# Pairing a minibinder with the strand edge of SepF

The edge of a β-sheet poses a double chemical problem. Its backbone offers hydrogen bonds only to a partner lying in register, while the hydrophobic and charged side chains around it each need a suitable neighbor. Here the sheet belonged to the archaeal cell division protein SepF, and the partner was a 91-residue minibinder.

Target sequence: MEKQQEKTIYLKAYPIRSYDDVKRIKDDVSSGNIVIIRFTPLVKKSLDELSKSVDELYKFVMALGGDIARLGEDRIVITPPGIKIYRESGLKY

Starting binder: MDRQDLFKIAALLLNSSGIADFEILSEREPSDDTFILTVEHNGEEYRVTIDRVLPDDDEEIFPLRVEDADGNPLPIGNPADGNGPRVIFFN

Backbone model:
């Protein structure tokens, strides 16, 4: 007897190299995955482009019902709905 | 991602499965691509397995599994409404 399996959740970690990568990030998070992006390549390329990308991801994740937070010095974690990131300290995203 | 990052992810997964304030029983790397964290919470044993898959040069993908002592998978995240507190800030 075959039955529907529970969904596999993936964590995907990759760099963001340009604003064009935002679509992929949105698609991965919308599919129910945790995404960790390393923003070092983009900040070296264009701080304005990084700022635009993060603003768009923030608006996207708030509308989706997920969460977004800075991870360490050079990464951002983005979660789908149902996974919350704890922020008891003074860290800001 | 290094071993400390993988531990932080494993802790996030445990918290997302409702397991907070756990005690670490072991951390194992049976291969270069597999990290296993075994913990105890309220007298029960749980295991997080993180396997690394490298589809290309700078992307890492980790299938995520949290299991109880009998090998049964636990749900990850809050399927009901997501207002429950958990989890870990990273850093």
């Amino acid at each position: 007897m075959e039955k529907q399996q529970e969904k596999t959740i993936y964590l995907k970690a990759y760099p963001i190299r340009s604003y064009d990568d935002v679509k992929r990030i949105k698609d991965d998070v919308s599919s129910g995955n945790i995404v960790i992006i390393r923003f070092t390549p983009l900040v070296k390329k264009s701080l304005d482009e990084l700022s635009k990308s993060v603003d768009e991801l923030y608006k996207f994740v708030m509308a989706l019902g997920g969460d977004i937070a800075r991870l360490g010095e050079d990464r951002i974690v983005i979660t789908p709905p149902g996974i919350k990131i704890y922020r008891e300290s003074g860290l800001k995203y | 991602m290094d071993r400390q990052d993988l531990f932080k992810i494993a802790a996030l997964l445990l918290n997302s499965s409702g397991i907070a304030d756990f005690e670490i029983l072991s951390e194992r790397e049976p291969s270069d691509d597999t990290f296993i964290l075994t913990v105890e919470h309220n007298g029960e044993e749980y295991r997080v397995t993180i396997d690394r898959v490298l589809p290309d040069d700078d992307e890492e993908i980790f299938p995520l599994r949290v299991e109880d002592a009998d090998g049964n998978p636990l749900p990850i995240g809050n399927p009901a409404d997501g207002n429950g507190p958990r989890v870990i800030f990273f850093n």

Every structure and every effect on binding described here came from computation, not experiment.

In the starting model, the binder's fourth strand paired with the target strand through backbone hydrogen bonds to Ile9, Leu11 and Ala13. An acidic binder loop met the target's Arg17 and Arg24, and the first helix and C-terminal tail added hydrophobic contacts. In each round, a script mutated the best design so far, called the parent.

## The paired strand and its neighbors

Round 1 changed the binder's Ile9 to Val, and predicted binding was about the same as the parent's. Both side chains packed from the first helix against the target's Leu11. Valine is one carbon smaller but keeps the β-branched shape, which apparently sufficed for this contact. The parent was retained.

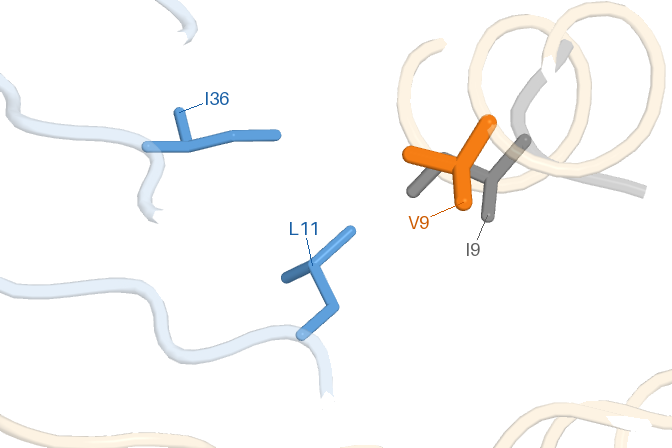
Ile9 to Val beside target Leu11 and Ile36, with the old side chain in gray, the new one in orange and target residues in blue. In every panel, a dashed line is a polar contact in that particular model; the text follows the consensus of the predictions, so the two can differ.

Round 2 combined Glu59 to Asp with Phe62 to Asn, and the pair seemed to hurt predicted binding. In the parent, Glu59 had packed on the target's Tyr14 and formed a salt bridge with Arg24, while Phe62 had both hydrogen-bonded to the backbone of Leu11 and packed against it. The variant could not be placed reliably and was dropped. A shorter acid, or a polar amide beside a leucine, could each have been responsible.

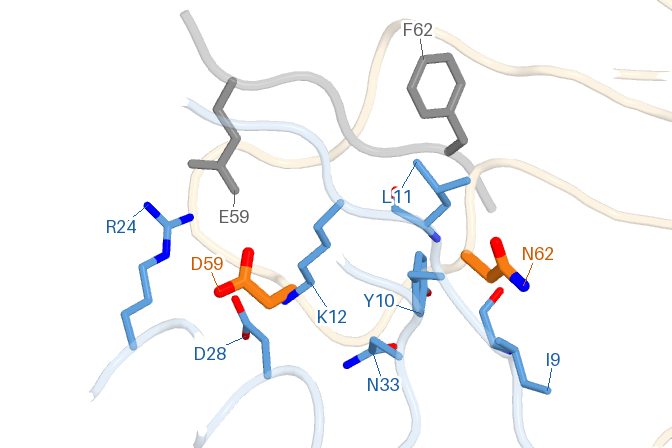
Phe62 to Asn and Glu59 to Asp, laid onto the earlier pose, near target Tyr10, Leu11, Lys12 and Arg24.

In round 3, the Ile61 to Phe mutation was neutral with respect to predicted affinity. Isoleucine had lain against the target's Tyr10 and Lys12, neighbors on one face of the strand, whereas phenylalanine touched only Lys12. The larger ring brought no evident benefit, and Ile61 stayed.

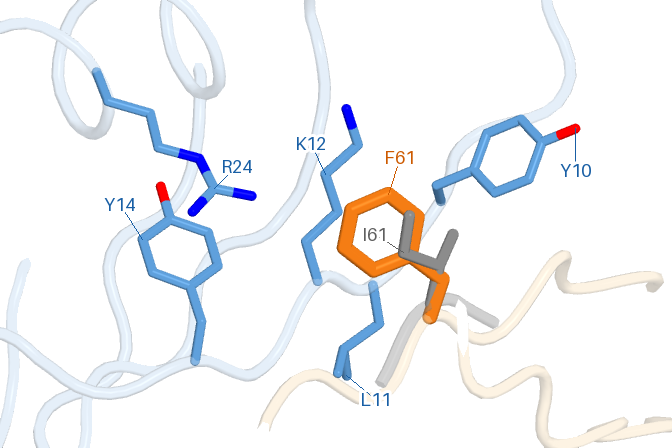
Ile61 to Phe near target Tyr10 and Lys12.

Round 4 set Pro63 to Lys against the parent, and the predicted advantage went to the variant by a large margin. Proline had touched the target's Tyr10; lysine kept that contact and reached Thr8 as well. Its long aliphatic stem probably suited this surface, and removing proline may also have eased the strand's geometry. Elsewhere, binder Asp5 gained a salt bridge with target Arg75, and binder Leu12 and Phe89 met target Ile85 and Val77, respectively. This variant became the parent.

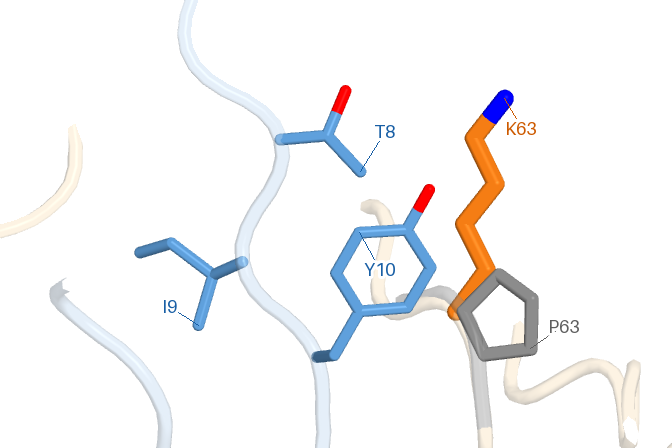
Pro63 to Lys beside target Thr8, Ile9 and Tyr10.

## The first helix and the flanking loops

Round 5 made four mutations, Asn15 to Leu, Ser16 to Asn, Pro73 to Glu and Pro79 to Val, and predicted binding went up. Leu15 offered a more hydrophobic surface to the target's Tyr86, which asparagine had also touched. Asn16 kept serine's contact with Ile83 and added a hydrogen bond to the backbone of Lys84. Neither Glu73 nor Val79 held a steady contact, although nearby binder Asn78 gained a backbone hydrogen bond to target Gly82. No single mutation could be credited, and all four were carried forward.

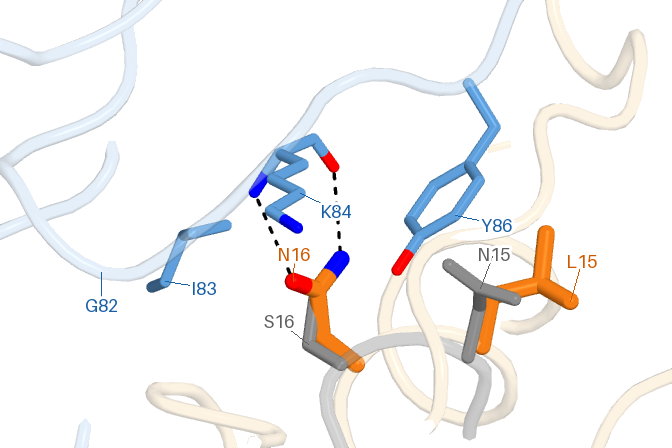
Ser16 to Asn and Asn15 to Leu near target Ile83, Lys84 and Tyr86.

Round 6, Lys8 to Arg with Glu59 to Ala, left modelled binding essentially unchanged. Arginine only grazed the target's Leu71, on which lysine had packed. Alanine still touched Tyr14 but gave up the salt bridge to Arg24. The binder's Asp58 took over that bridge, suggesting that the neighboring acid could compensate. Neither mutation was kept.

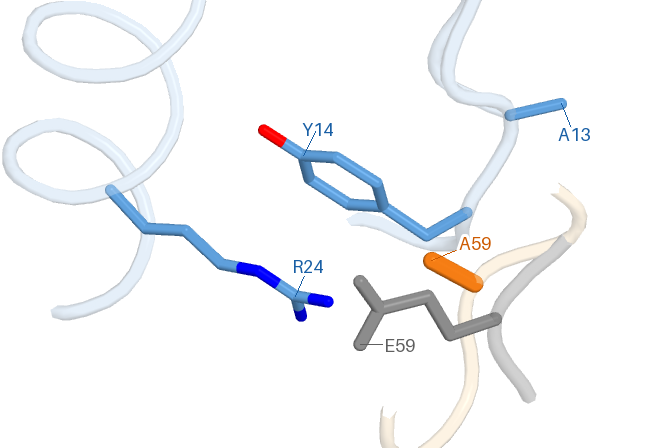
Glu59 to Ala near target Ala13, Tyr14 and Arg24.

Round 7 paired Phe62 to Val with Phe89 to Ile and appeared to hurt predicted binding severely. No dependable pose emerged, and the parent stood. Phe62 had rested on the target's Leu11, whereas Phe89 had only brushed Tyr86. As in round 2, losing the ring at position 62 was a plausible cause, but neither round tested that loss alone.

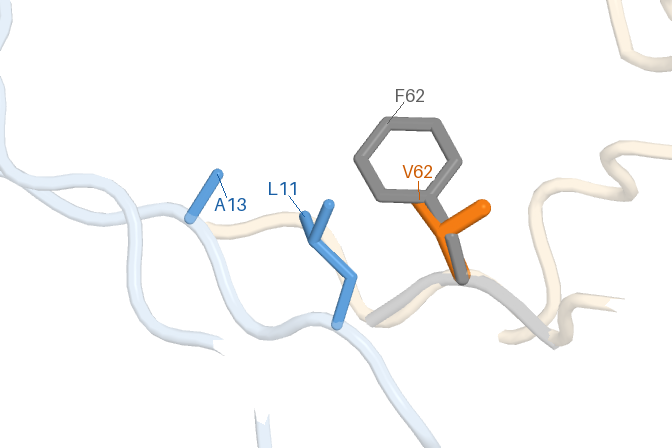
Phe62 to Val beside target Leu11 and Ala13.

In round 8, the Ile9 to Leu mutation sharply reduced predicted affinity and was rejected. In this parent, the binder's isoleucine touched both Leu11 and Ile36 of the target; leucine kept only Leu11. Since valine had been tolerated in the starting design, the position may have needed branching at the β-carbon more than a particular volume. The lost contact alone hardly explained so large a drop.

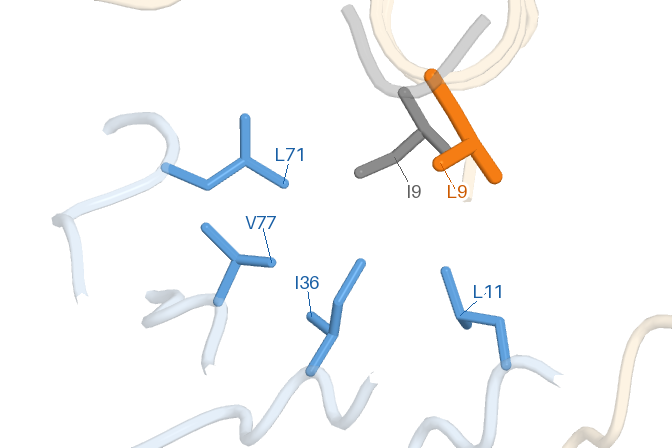
Ile9 to Leu among target Leu11, Ile36, Leu71 and Val77.

## The strand's end and the tail

Round 9 compared Leu64 to Trp, Arg86 to Ser, Phe89 to Ala and Asn91 to Gln with the parent, and the prediction was a tie. Like leucine, tryptophan packed on the target's Ile9 and Leu11 and hydrogen-bonded to the Ile9 backbone, so there seemed to be room for a larger hydrophobic group. In the tail, Ser86 brushed target Tyr93, Ala89 met Arg87, Glu88 and Leu91, and Gln91 made a backbone hydrogen bond to Arg70. The binder's Asn78, however, lost its bond to target Gly82. The set was not adopted.

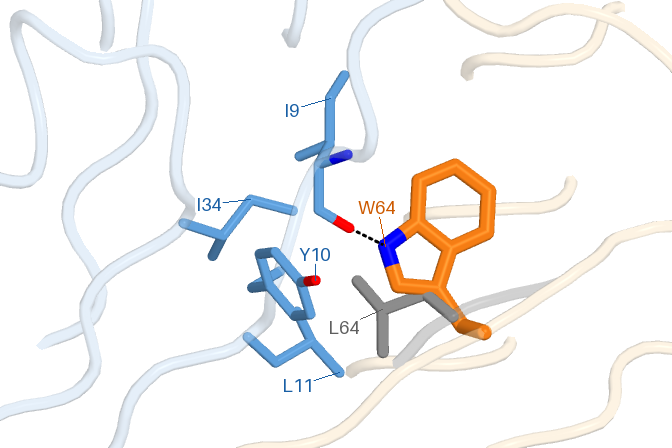
Leu64 to Trp near target Ile9, Leu11 and Ile34.

For round 10, Pro85 to Asn with Val87 to Ala, predicted binding was flat. Position 85 traded a glancing contact with the target's Tyr86 for one with Glu88, and position 87, previously without a steady partner, grazed Tyr93. Such light contacts probably contributed little, and the parent remained.

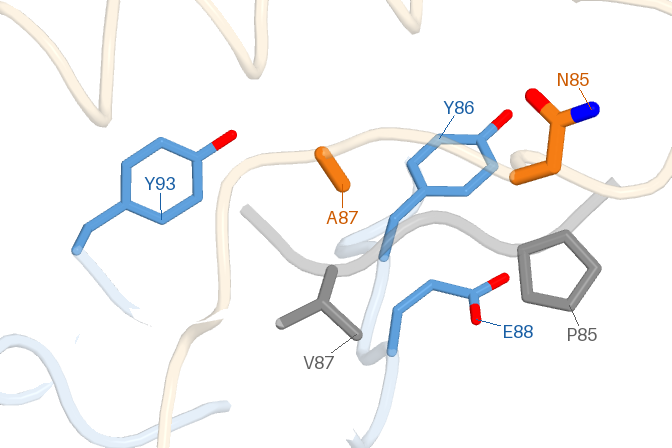
Val87 to Ala and Pro85 to Asn, with the old binder laid onto the new pose, near target Tyr86, Glu88 and Tyr93.

## Along the helix and the paired strand

Round 11 changed Asn16 to Val, a large regression from the parent in predicted binding. Asparagine had packed on the target's Ile83 and hydrogen-bonded to the backbone of Lys84; with valine, the complex could not be modelled with confidence. Valine has no polar side-chain group and is poorly suited to helices, and either property might have mattered. Asn16 was retained.

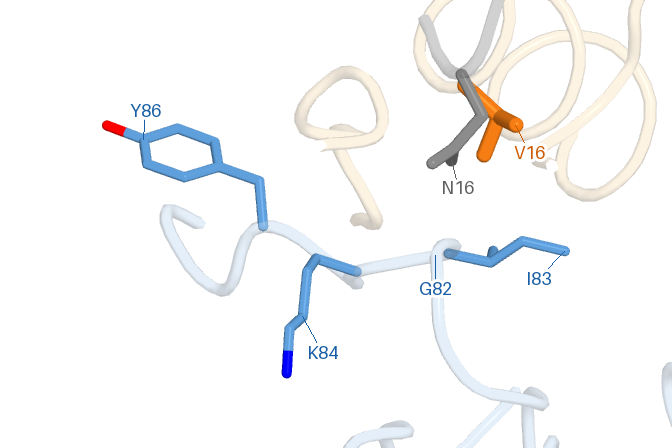
Asn16 to Val near target Gly82, Ile83, Lys84 and Tyr86.

Round 12, Glu59 to Thr with Leu64 to Ile, looked neutral for predicted binding. Threonine stayed against the target's Tyr14 and replaced the salt bridge to Arg24 with a hydrogen bond. Isoleucine still packed on target Ile9 but lost the backbone bond to it and the contact with Leu11, while the binder's own Ile9 gained a contact with target Leu71. Both mutated positions seemed to allow some latitude, but the parent stayed.

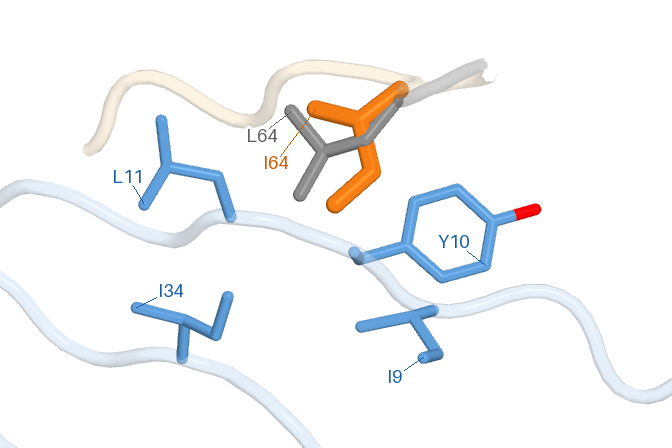
Leu64 to Ile near target Ile9, Tyr10 and Leu11.

In round 13, Asp57 to Pro together with Phe62 to Tyr enhanced predicted affinity. Tyrosine preserved both the packing and the backbone hydrogen bond with the target's Leu11. Proline lightly touched Pro15, where aspartate had made no steady contact, and may have stiffened the loop leading into the strand. The binder's Glu60 gained packing on target Ala13, while Glu59 left Tyr14. These small shifts did not reveal which mutation helped, and both entered the new parent.

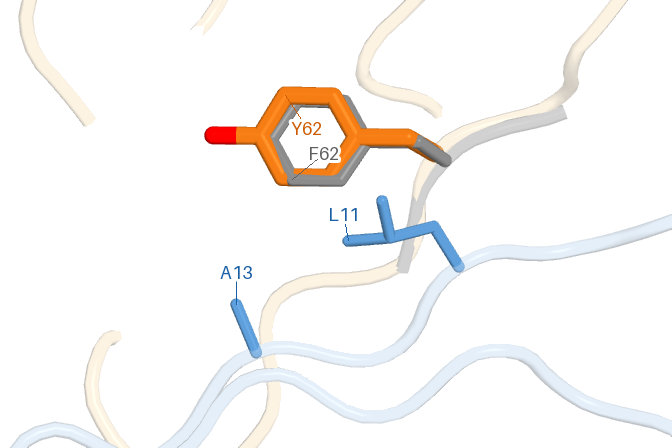
Phe62 to Tyr beside target Leu11 and Ala13.

Round 14 tested Leu13 to Lys with Leu64 to Glu, and the predicted advantage lay heavily with the parent, which was kept. The binder's Leu13 had grazed the target's Ile34, and Leu64 had covered Ile9 and Leu11. The variant yielded no reliable pose. Placing charges in these hydrophobic surroundings probably carried a desolvation cost or disturbed the binder's fold, although the two mutations could not be separated.

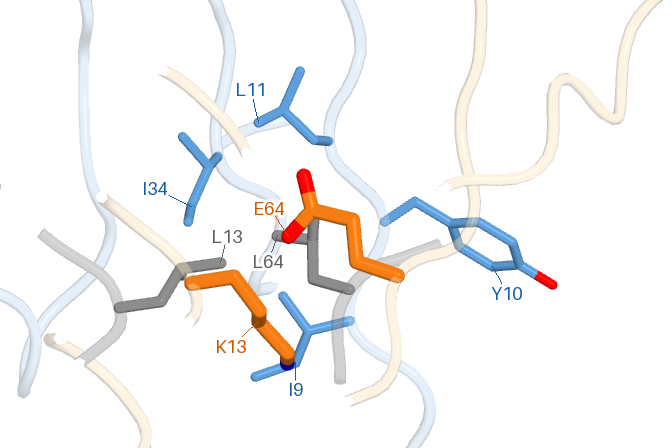
Leu64 to Glu and Leu13 to Lys near target Ile9, Leu11 and Ile34.

## The periphery and the strand's outer face

For round 15, Phe89 to His, computed binding stayed level. Phenylalanine had no steady partner in this parent, and histidine packed on the target's Leu91. The tail's contacts had shifted from model to model, suggesting a mobile segment with little to contribute. The mutation was not kept.

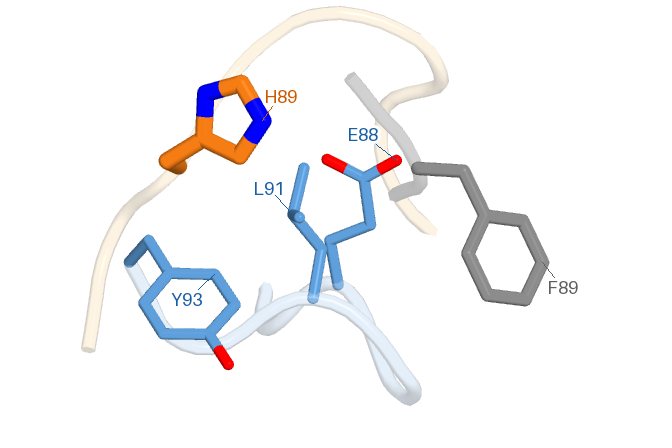
Phe89 to His, with the old binder laid onto the new pose, near target Glu88, Leu91 and Tyr93.

Round 16 combined Thr38 to Asp with Phe89 to His and again gave no predicted change from the parent. Position 38, on the binder's second strand, had no lasting target contact with either side chain. The pose shifted, and His89 now only brushed the target's Glu88, consistent with a loosely held tail. The parent was retained.

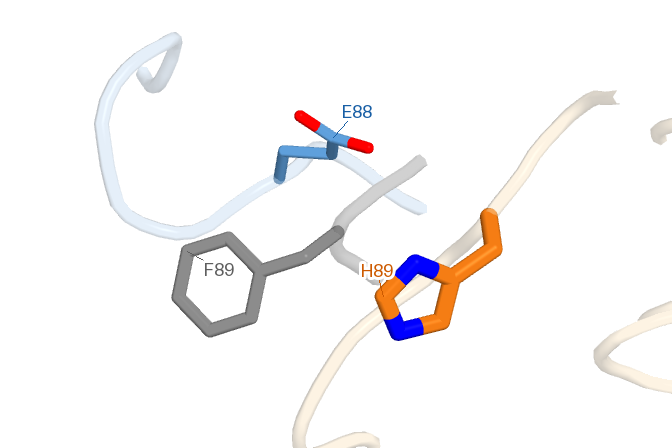
Phe89 to His, with the old binder laid onto the new pose, near target Glu88.

Round 17 joined Glu60 to Val with Lys63 to Ala, which seemed to weaken predicted binding. Valine kept the backbone hydrogen bond to the target's Ala13 but no longer packed against it. Alanine still touched Tyr10 but fell short of Thr8, the contact gained in round 4. Shorter side chains plausibly covered less of the target strand, though either mutation could have caused the decline. Both were discarded.

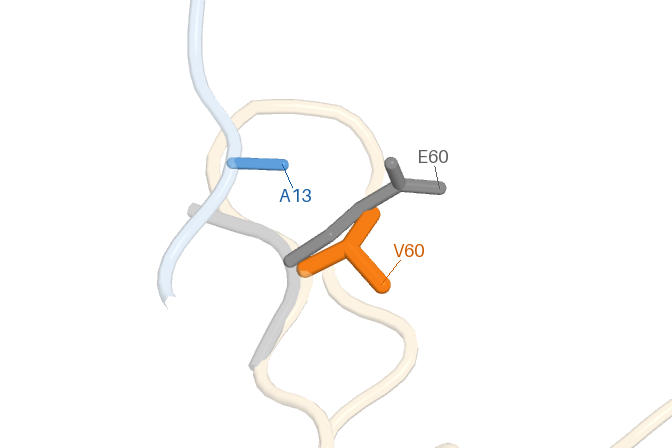
Glu60 to Val beside target Ala13.

## What the SepF site asks of a binder

The best design came from round 13. It carried Asn15 to Leu, Ser16 to Asn, Asp57 to Pro, Phe62 to Tyr, Pro63 to Lys, Pro73 to Glu and Pro79 to Val. Its interface was modelled with confidence, and its predicted binding was far better than that of the starting design.

Final binder: MDRQDLFKIAALLLLNSGIADFEILSEREPSDDTFILTVEHNGEEYRVTIDRVLPDPDEEIYKLRVEDADGNELPIGNVADGNGPRVIFFN

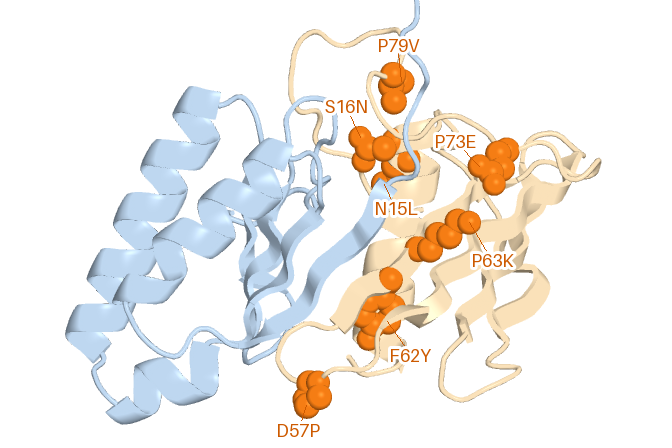
The final complex, with the target in pale blue, the binder in pale orange and side chains that differ from the start as orange spheres.

The predictions favored a binder strand whose positions 60, 62 and 64 paired with the backbone of target Ala13, Leu11 and Ile9. Along it, they favored an aromatic ring at 62 over Leu11, a hydrophobic residue at 64, and lysine at 63 reaching Thr8 and Tyr10. On the helix, they favored a β-branched hydrophobic residue at 9 near target Leu11 and Ile36, and asparagine at 16 to meet the Lys84 backbone. The best model also placed binder acids opposite target Arg17, Arg24 and Arg75, although Glu59 appeared replaceable, and changes to the tail brought no predicted gain.

The clearest substitutions to avoid, each tested alone, were leucine at binder position 9, valine at 16 and proline at 63. With less certainty, because the mutations came in pairs, the predictions also disfavored losing the ring at 62, placing charges at 13 and 64, and shortening the side chains at 60 and 63.